# Shaping a minibinder against a bacterial winged helix-turn-helix domain

The starting design, a helical minibinder of 80 residues, lay with its third helix across a bacterial winged helix-turn-helix domain.

Target: MSYAEFKSAIQHHLRKNRQGATWVELREALALPYDRACPEWTRRLEEEIGLVRRKGSGRALVWVLSSSSAAPSRAPQT

Starting binder: SMSREEMREKVYKILRDMFIEFGEEIAKEGPALRESFLDVVYDEFDDEEVDDEILEELIDEVVEQLIEEFKDELEELRQQ

Backbone model:
């Protein structure tokens, strides 16, 4: 698959799964044909969609989108 | 369970395979790929009861070792 297809699939999945997903979970959910995430592609995702990889409940890093809300709320703080 | 030496051997095998598979990417990006090295190794250790701080230390040590071992290959790849 192309990088553009990979980026779109990852971004859409992580938008729907705000808690994040490990690489294995992403690979299985999206049927990705890769054993390991390409380091260059993941580096590009960090720059282009705000990908962050952090610790979760297990040892495997959890992929999340750290992009800030594009539509900031005017809601009062309470 | 796993000694530090046993952990280091497993980490080395995992990361050496990465250096062989992704040599061009590693030559291009260099140490900036640290999170990817962590990601791959942590995934392979997900079912192991080991100290995460020791594991992270070993990853950094093994990456440094592999950079030296692959130095000539990486420099040749960068010149292409």
């Amino acid at each position: 698959m192309s990088y553009a297809e990979f980026k779109s699939a990852i971004q859409h999945h992580l938008r729907k799964n705000r808690q994040g997903a490990t690489w294995v979970e992403l690979r299985e959910a999206l049927a990705l044909p890769y054993d390991r995430a390409c380091p260059e592609w993941t580096r590009r995702l960090e720059e282009e969609i705000g990908l962050v990889r952090r610790k979760g409940s297990g040892r495997a890093l959890v992929w999340v989108l750290s992009s800030s809300s594009a539509a900031p709320s005017r809601a009062p703080q309470t | 369970s796993m000694s530090r030496e046993e952990m280091r051997e497993k980490v080395y095998k995992i990361l050496r395979d990465m250096f062989i598979e992704f040599g061009e990417e590693i030559a291009k990006e260099g140490p900036a790929l640290r999170e990817s090295f962590l990601d791959v190794v942590y995934d392979e250790f997900d079912d192991e009861e080991v100290d995460d701080e020791i594991l992270e230390e070993l990853i950094d040590e093994v990456v440094e070792q592999l950079i030296e071992e692959f130095k000539d290959e990486l420099e040749e790849l960068r010149q292409q």

That helix ran from the target's Pro39 past Arg53, Leu61 and Trp63, and the loop after it met target Arg59. Nothing was measured: all structures and binding effects here were computed. Each variant was compared with its parent, the best design up to that point.

## Variant 1

The binder's Asp43, which grazed target Trp23, Val24 and Ala60, went to Glu, and Glu48, whose backbone hydrogen-bonded to target Arg59, went to Asp. Predicted affinity fell. No reliable pose emerged, and either replacement could have been responsible.

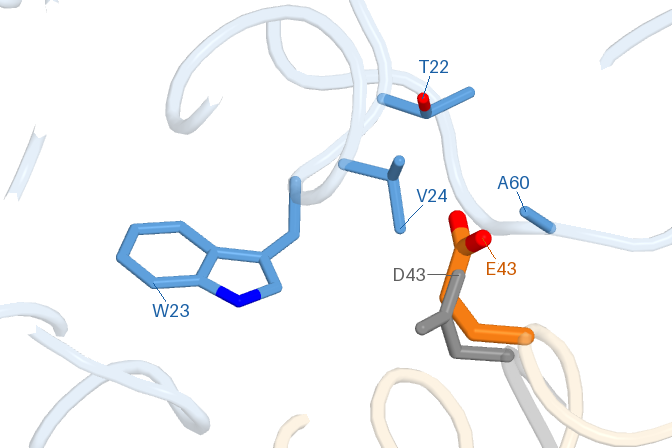
Asp43 to Glu near target Trp23, Val24 and Ala60, with the old side chain gray, the new one orange and target residues blue. Each close-up shows one of several predicted models, with close polar atoms joined by dashes; some don't hold up in repeat predictions, and the text doesn't count them.

## Variant 2

Glu35 to Leu replaced a binder carboxylate close to the target's Glu46. This was predicted to boost binding, and the variant became the parent. The leucine packed against target Arg53, probably trading charge repulsion for a useful nonpolar contact.

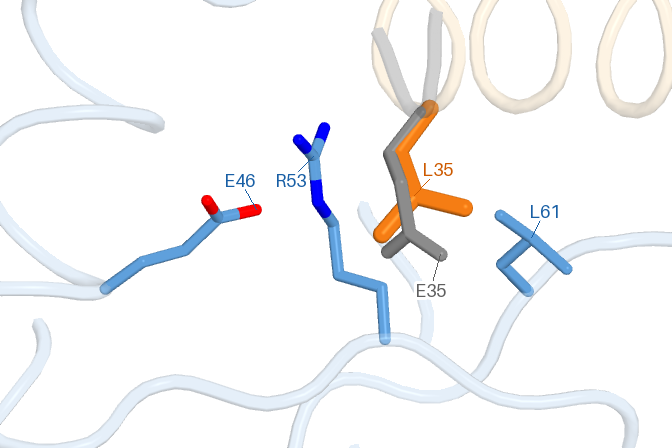
Glu35 to Leu beside target Glu46, Arg53 and Leu61.

## Variant 3

Binder Glu44, only brushing target Arg36 in this parent, became Asp, while Asp52, salt-bridged to target Lys55 and Arg59, became Asn. Together they diminished predicted binding. Asp44 found no stable partner, and Asn52 kept only a hydrogen bond to Arg59. The lost charge pairing is a plausible cause, though it was not isolated.

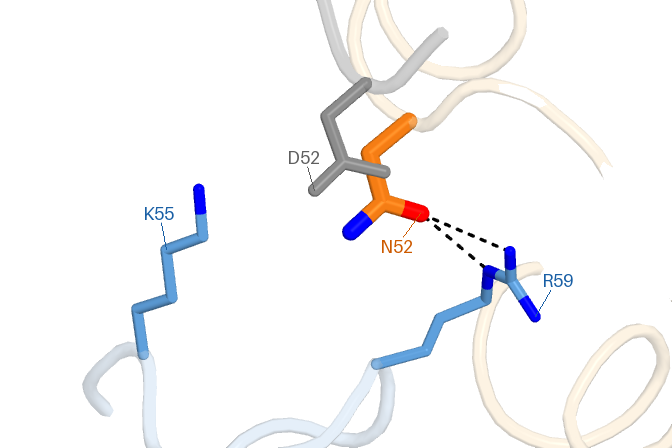
Asp52 to Asn with target Lys55 and Arg59.

## Variant 4

Leu35 to Tyr enlarged the binder side chain resting on target Arg53. Predicted affinity dropped sharply, and the complex could not be modelled with confidence. The ring may have been too bulky for a site that suited leucine.

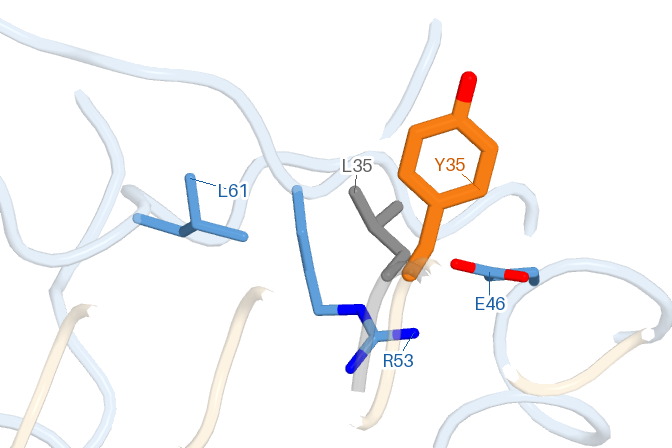
Leu35 to Tyr near target Glu46, Arg53 and Leu61.

## Variant 5

The binder's Glu21, then salt-bridged to target Arg36, changed to Lys, and Phe45, whose backbone bonded to target Arg59, changed to Pro. The pair was predicted to diminish binding greatly, leaving no dependable pose. Lysine could repel the arginine, and proline could distort the end of the third helix.

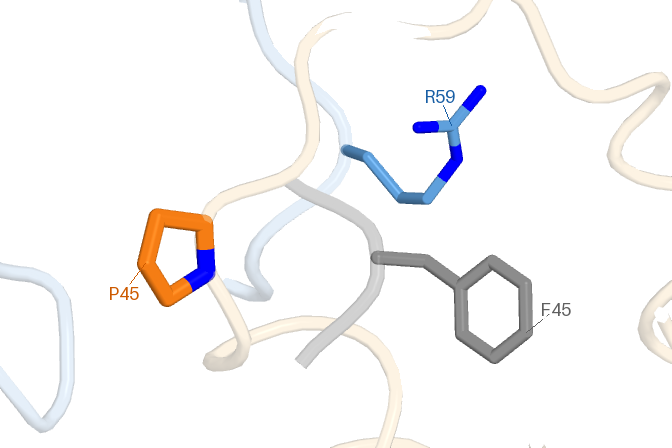
Phe45 to Pro, laid onto the parent's pose beside target Arg59.

## Variant 6

Asp39 to Leu altered a binder residue that salt-bridged to target Arg53, packed against Leu61 and hydrogen-bonded to Trp63. A steep fall in predicted affinity followed. The pose became uncertain, presumably because leucine could supply neither polar interaction.

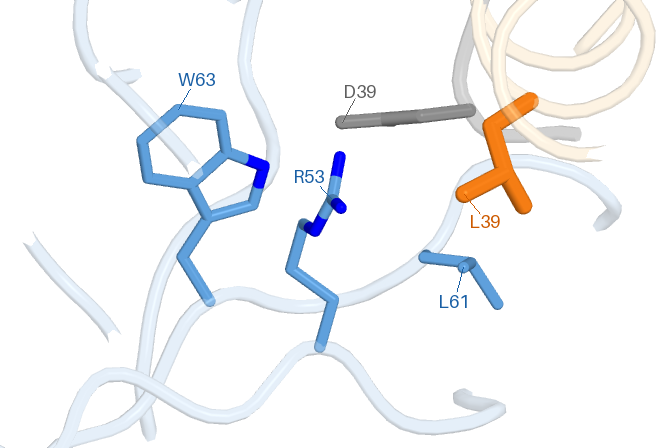
Asp39 to Leu among target Arg53, Leu61 and Trp63.

## Variant 7

Asp43 to Asn neutralized a binder residue in faint contact with target Trp23 and Ala60. Predicted affinity rose markedly, making this the new parent. Asn43 settled against target Trp23 and Val24, a nonpolar patch that probably accepts an amide more readily than a charge.

Elsewhere, binder Asp39 exchanged its salt bridge with target Arg53 for a hydrogen bond to the Leu61 backbone. Target Arg36 left binder Glu21 and Phe22 and paired with Glu44.

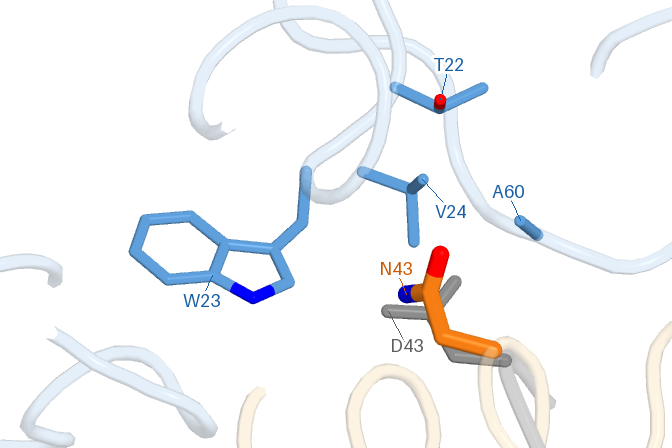
Asp43 to Asn by target Trp23, Val24 and Ala60.

## Variant 8

The binder's Ser36 lay against target Pro39 and hydrogen-bonded to Thr42 and Arg53. Changing Ser36 to Lys was predicted to diminish binding severely. No convincing pose remained; a long, positive side chain probably fitted poorly so near Arg53.

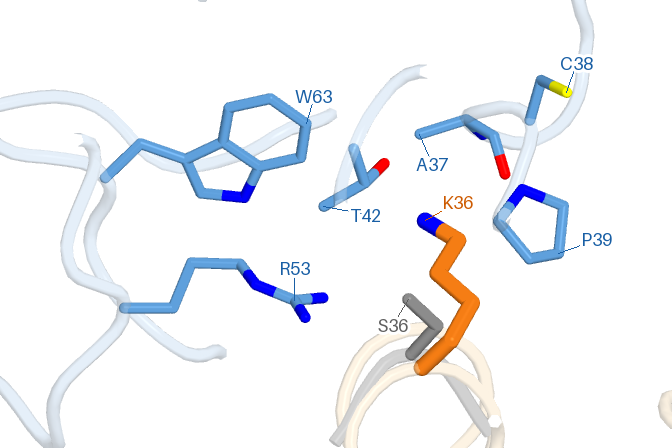
Ser36 to Lys near target Pro39, Thr42 and Arg53.

## Variant 9

Phe45 to Ile changed a binder residue that held target Arg59 through its backbone. Predicted affinity was essentially unchanged, and the parent was retained. Ile45 kept the hydrogen bond, suggesting that the ring was dispensable. Arg59 also gained binder Leu55 as a neighbor and swapped the backbone of Glu48 for that of Asp47.

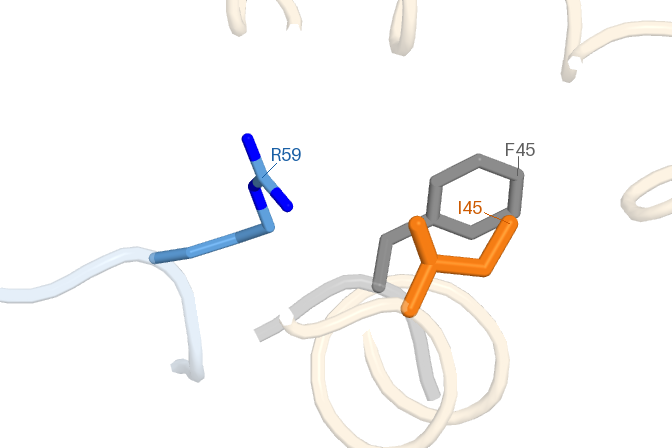
Phe45 to Ile beside target Arg59.

## Variant 10

Binder Glu44, now paired with target Arg36, became Arg, and Asp46, which skimmed target Arg59 and Ala60, became Met. Predicted affinity declined. Arg44 formed a salt bridge with target Asp35 but sat close to Arg36, while Met46 packed against Ala60. Repulsion between the arginines may have outweighed these gains, and binder Leu35 also lost touch with target Arg53.

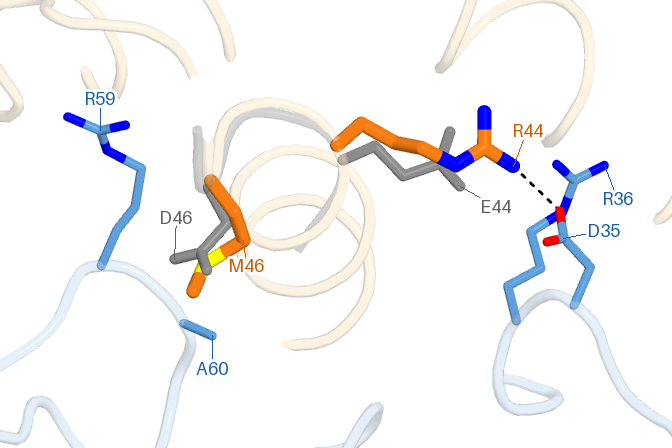
Glu44 to Arg and Asp46 to Met, with target Asp35, Arg36, Arg59 and Ala60.

## Variant 11

Phe22 to Val shrank a binder loop residue covering target Cys38 and Pro39. The replacement was predicted to diminish binding. Valine reached only Pro39, and binder Leu33 shifted from that proline to target Arg43, so the larger ring probably held this patch together.

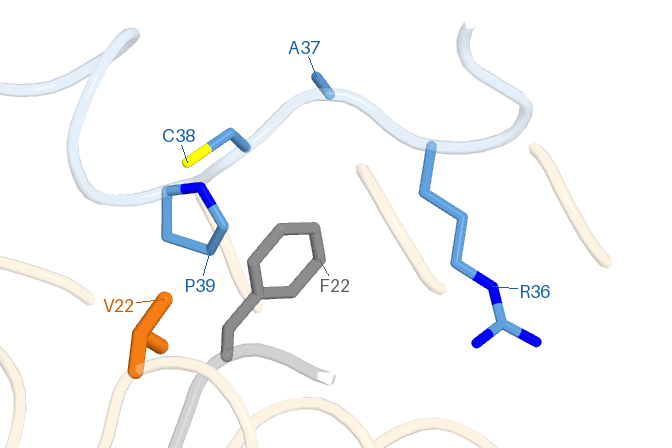
Phe22 to Val at target Cys38 and Pro39.

## Variant 12

The binder's Asn43, packed against target Trp23 and Val24, went to Ser, and Leu55, at the fringe of target Arg59, went to Phe. Predicted affinity fell a long way. Phe55 packed against Arg59, but Ser43 merely grazed Trp23 and Ala60. Serine may have been too short, although the paired replacements leave the cause open.

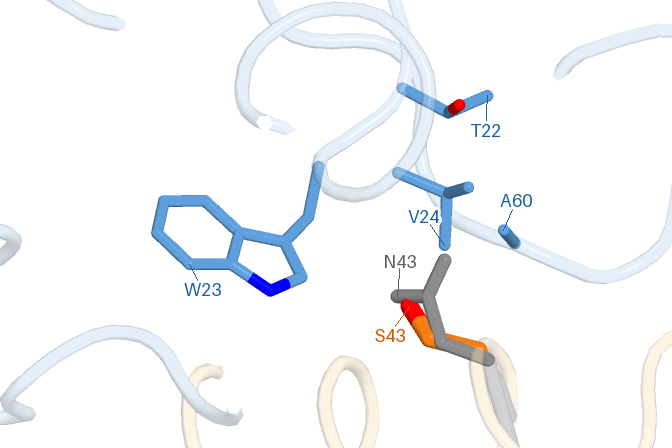
Asn43 to Ser near target Trp23, Val24 and Ala60.

## Variant 13

Ser36 to Phe put a ring where the binder touched target Pro39 and hydrogen-bonded to Thr42 and Arg53. It was predicted to diminish binding substantially. Phe36 packed against target Ala37 and Pro39 but made neither hydrogen bond. Binder Glu25, Leu33 and Glu44 lost contacts too, as though the bulk had displaced the helix.

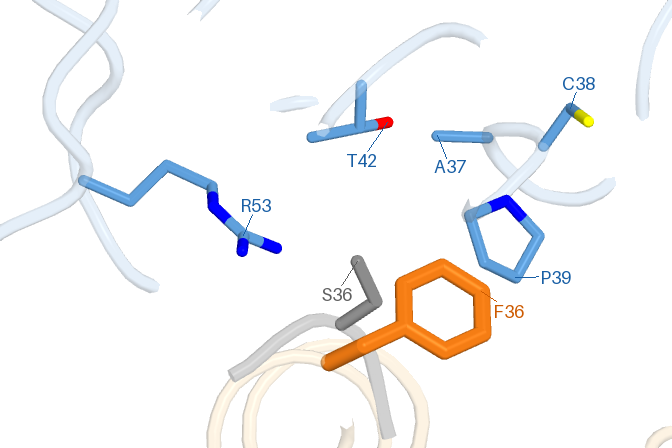
Ser36 to Phe near target Ala37, Pro39, Thr42 and Arg53.

## Variant 14

Binder Ser36, still against target Pro39, Thr42 and Arg53, became Asp, while Asp39, bonded to target Leu61 and Trp63, became Glu. Predicted affinity rose, and both replacements were carried forward.

Both carboxylates formed salt bridges with Arg53. Asp36 stayed against Pro39, and Glu39 packed against Leu61 and Trp63 while hydrogen-bonding to the latter. Binder Glu21 regained target Arg36, though Asn43 slipped off target Trp23. Better charge matching around Arg53 probably helped, but neither replacement was tested alone.

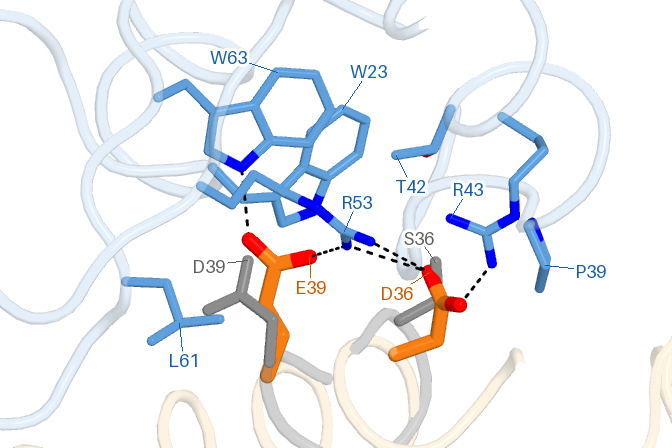
Ser36 to Asp and Asp39 to Glu, with target Pro39, Arg53, Leu61 and Trp63.

## Variant 15

Asp52 to Trp removed the binder carboxylate bridging target Lys55 and Arg59. The loss of predicted affinity was large. Tryptophan packed against Arg59, but the backbones of binder Phe45, Glu48 and Val50 all released that arginine. The aspartate had probably positioned it for those hydrogen bonds.

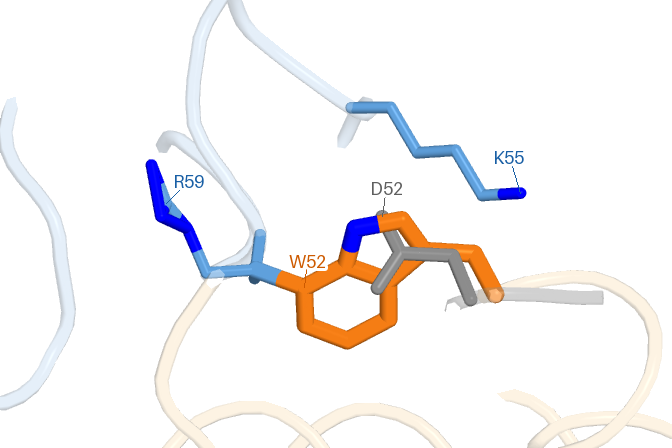
Asp52 to Trp beside target Lys55 and Arg59.

## Variant 16

Glu25 to Leu replaced a binder residue lying against target Glu40 despite their like charges. Predicted affinity fell steeply. Leu25 packed against target Pro39 and Glu40, while binder Leu33 lost Pro39. The contacts do not readily explain so large a fall.

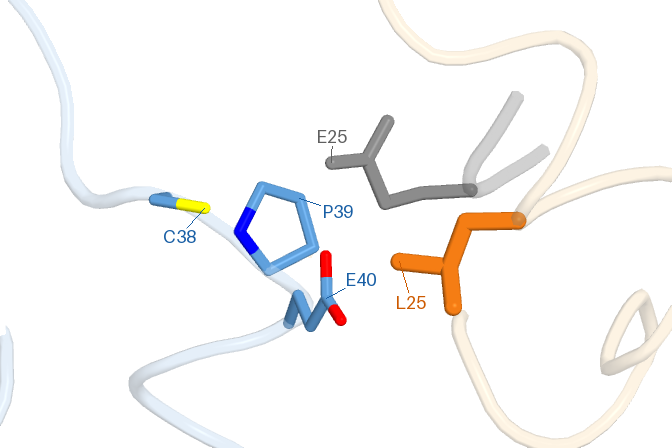
Glu25 to Leu near target Cys38, Pro39 and Glu40.

## What the target wants from a binder

Variant 14 was the best design, combining Glu35 to Leu, Ser36 to Asp, Asp39 to Glu and Asp43 to Asn. Its interface was modelled confidently, and its predicted affinity was far above that of the starting design.

Final binder: SMSREEMREKVYKILRDMFIEFGEEIAKEGPALRLDFLEVVYNEFDDEEVDDEILEELIDEVVEQLIEEFKDELEELRQQ

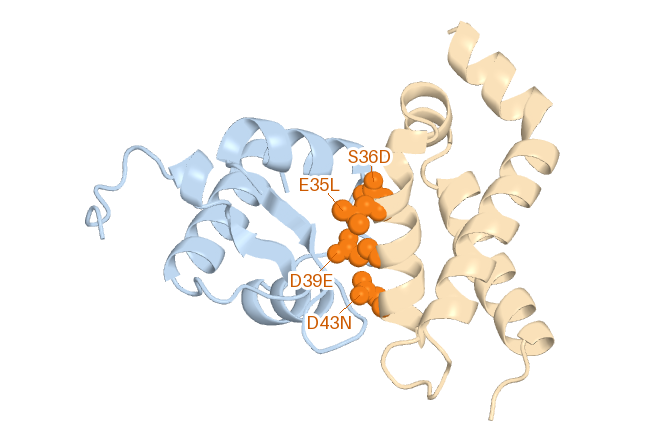
The final complex, with the target pale blue, the binder pale orange and side chains that differ from the start as orange spheres.

The predictions favored a third helix with carboxylates at binder positions 36 and 39 around target Arg53, a moderately sized nonpolar residue at 35, and a neutral amide at 43 beside target Val24. On one flank, they favored an aromatic ring at binder position 22 over target Cys38 and Pro39. On the other, they favored binder Asp52 pairing with target Lys55 and Arg59, alongside backbone hydrogen bonds to that arginine. Binder position 45 accepted either Phe or Ile.

They argued against rings at binder positions 35, 36 and 52, lysine at 36, and leucine at 39 or 25. Removing a like-charge pair was no guarantee of improvement, and new packing did not appear to repay the loss of polar contacts with the target's arginines.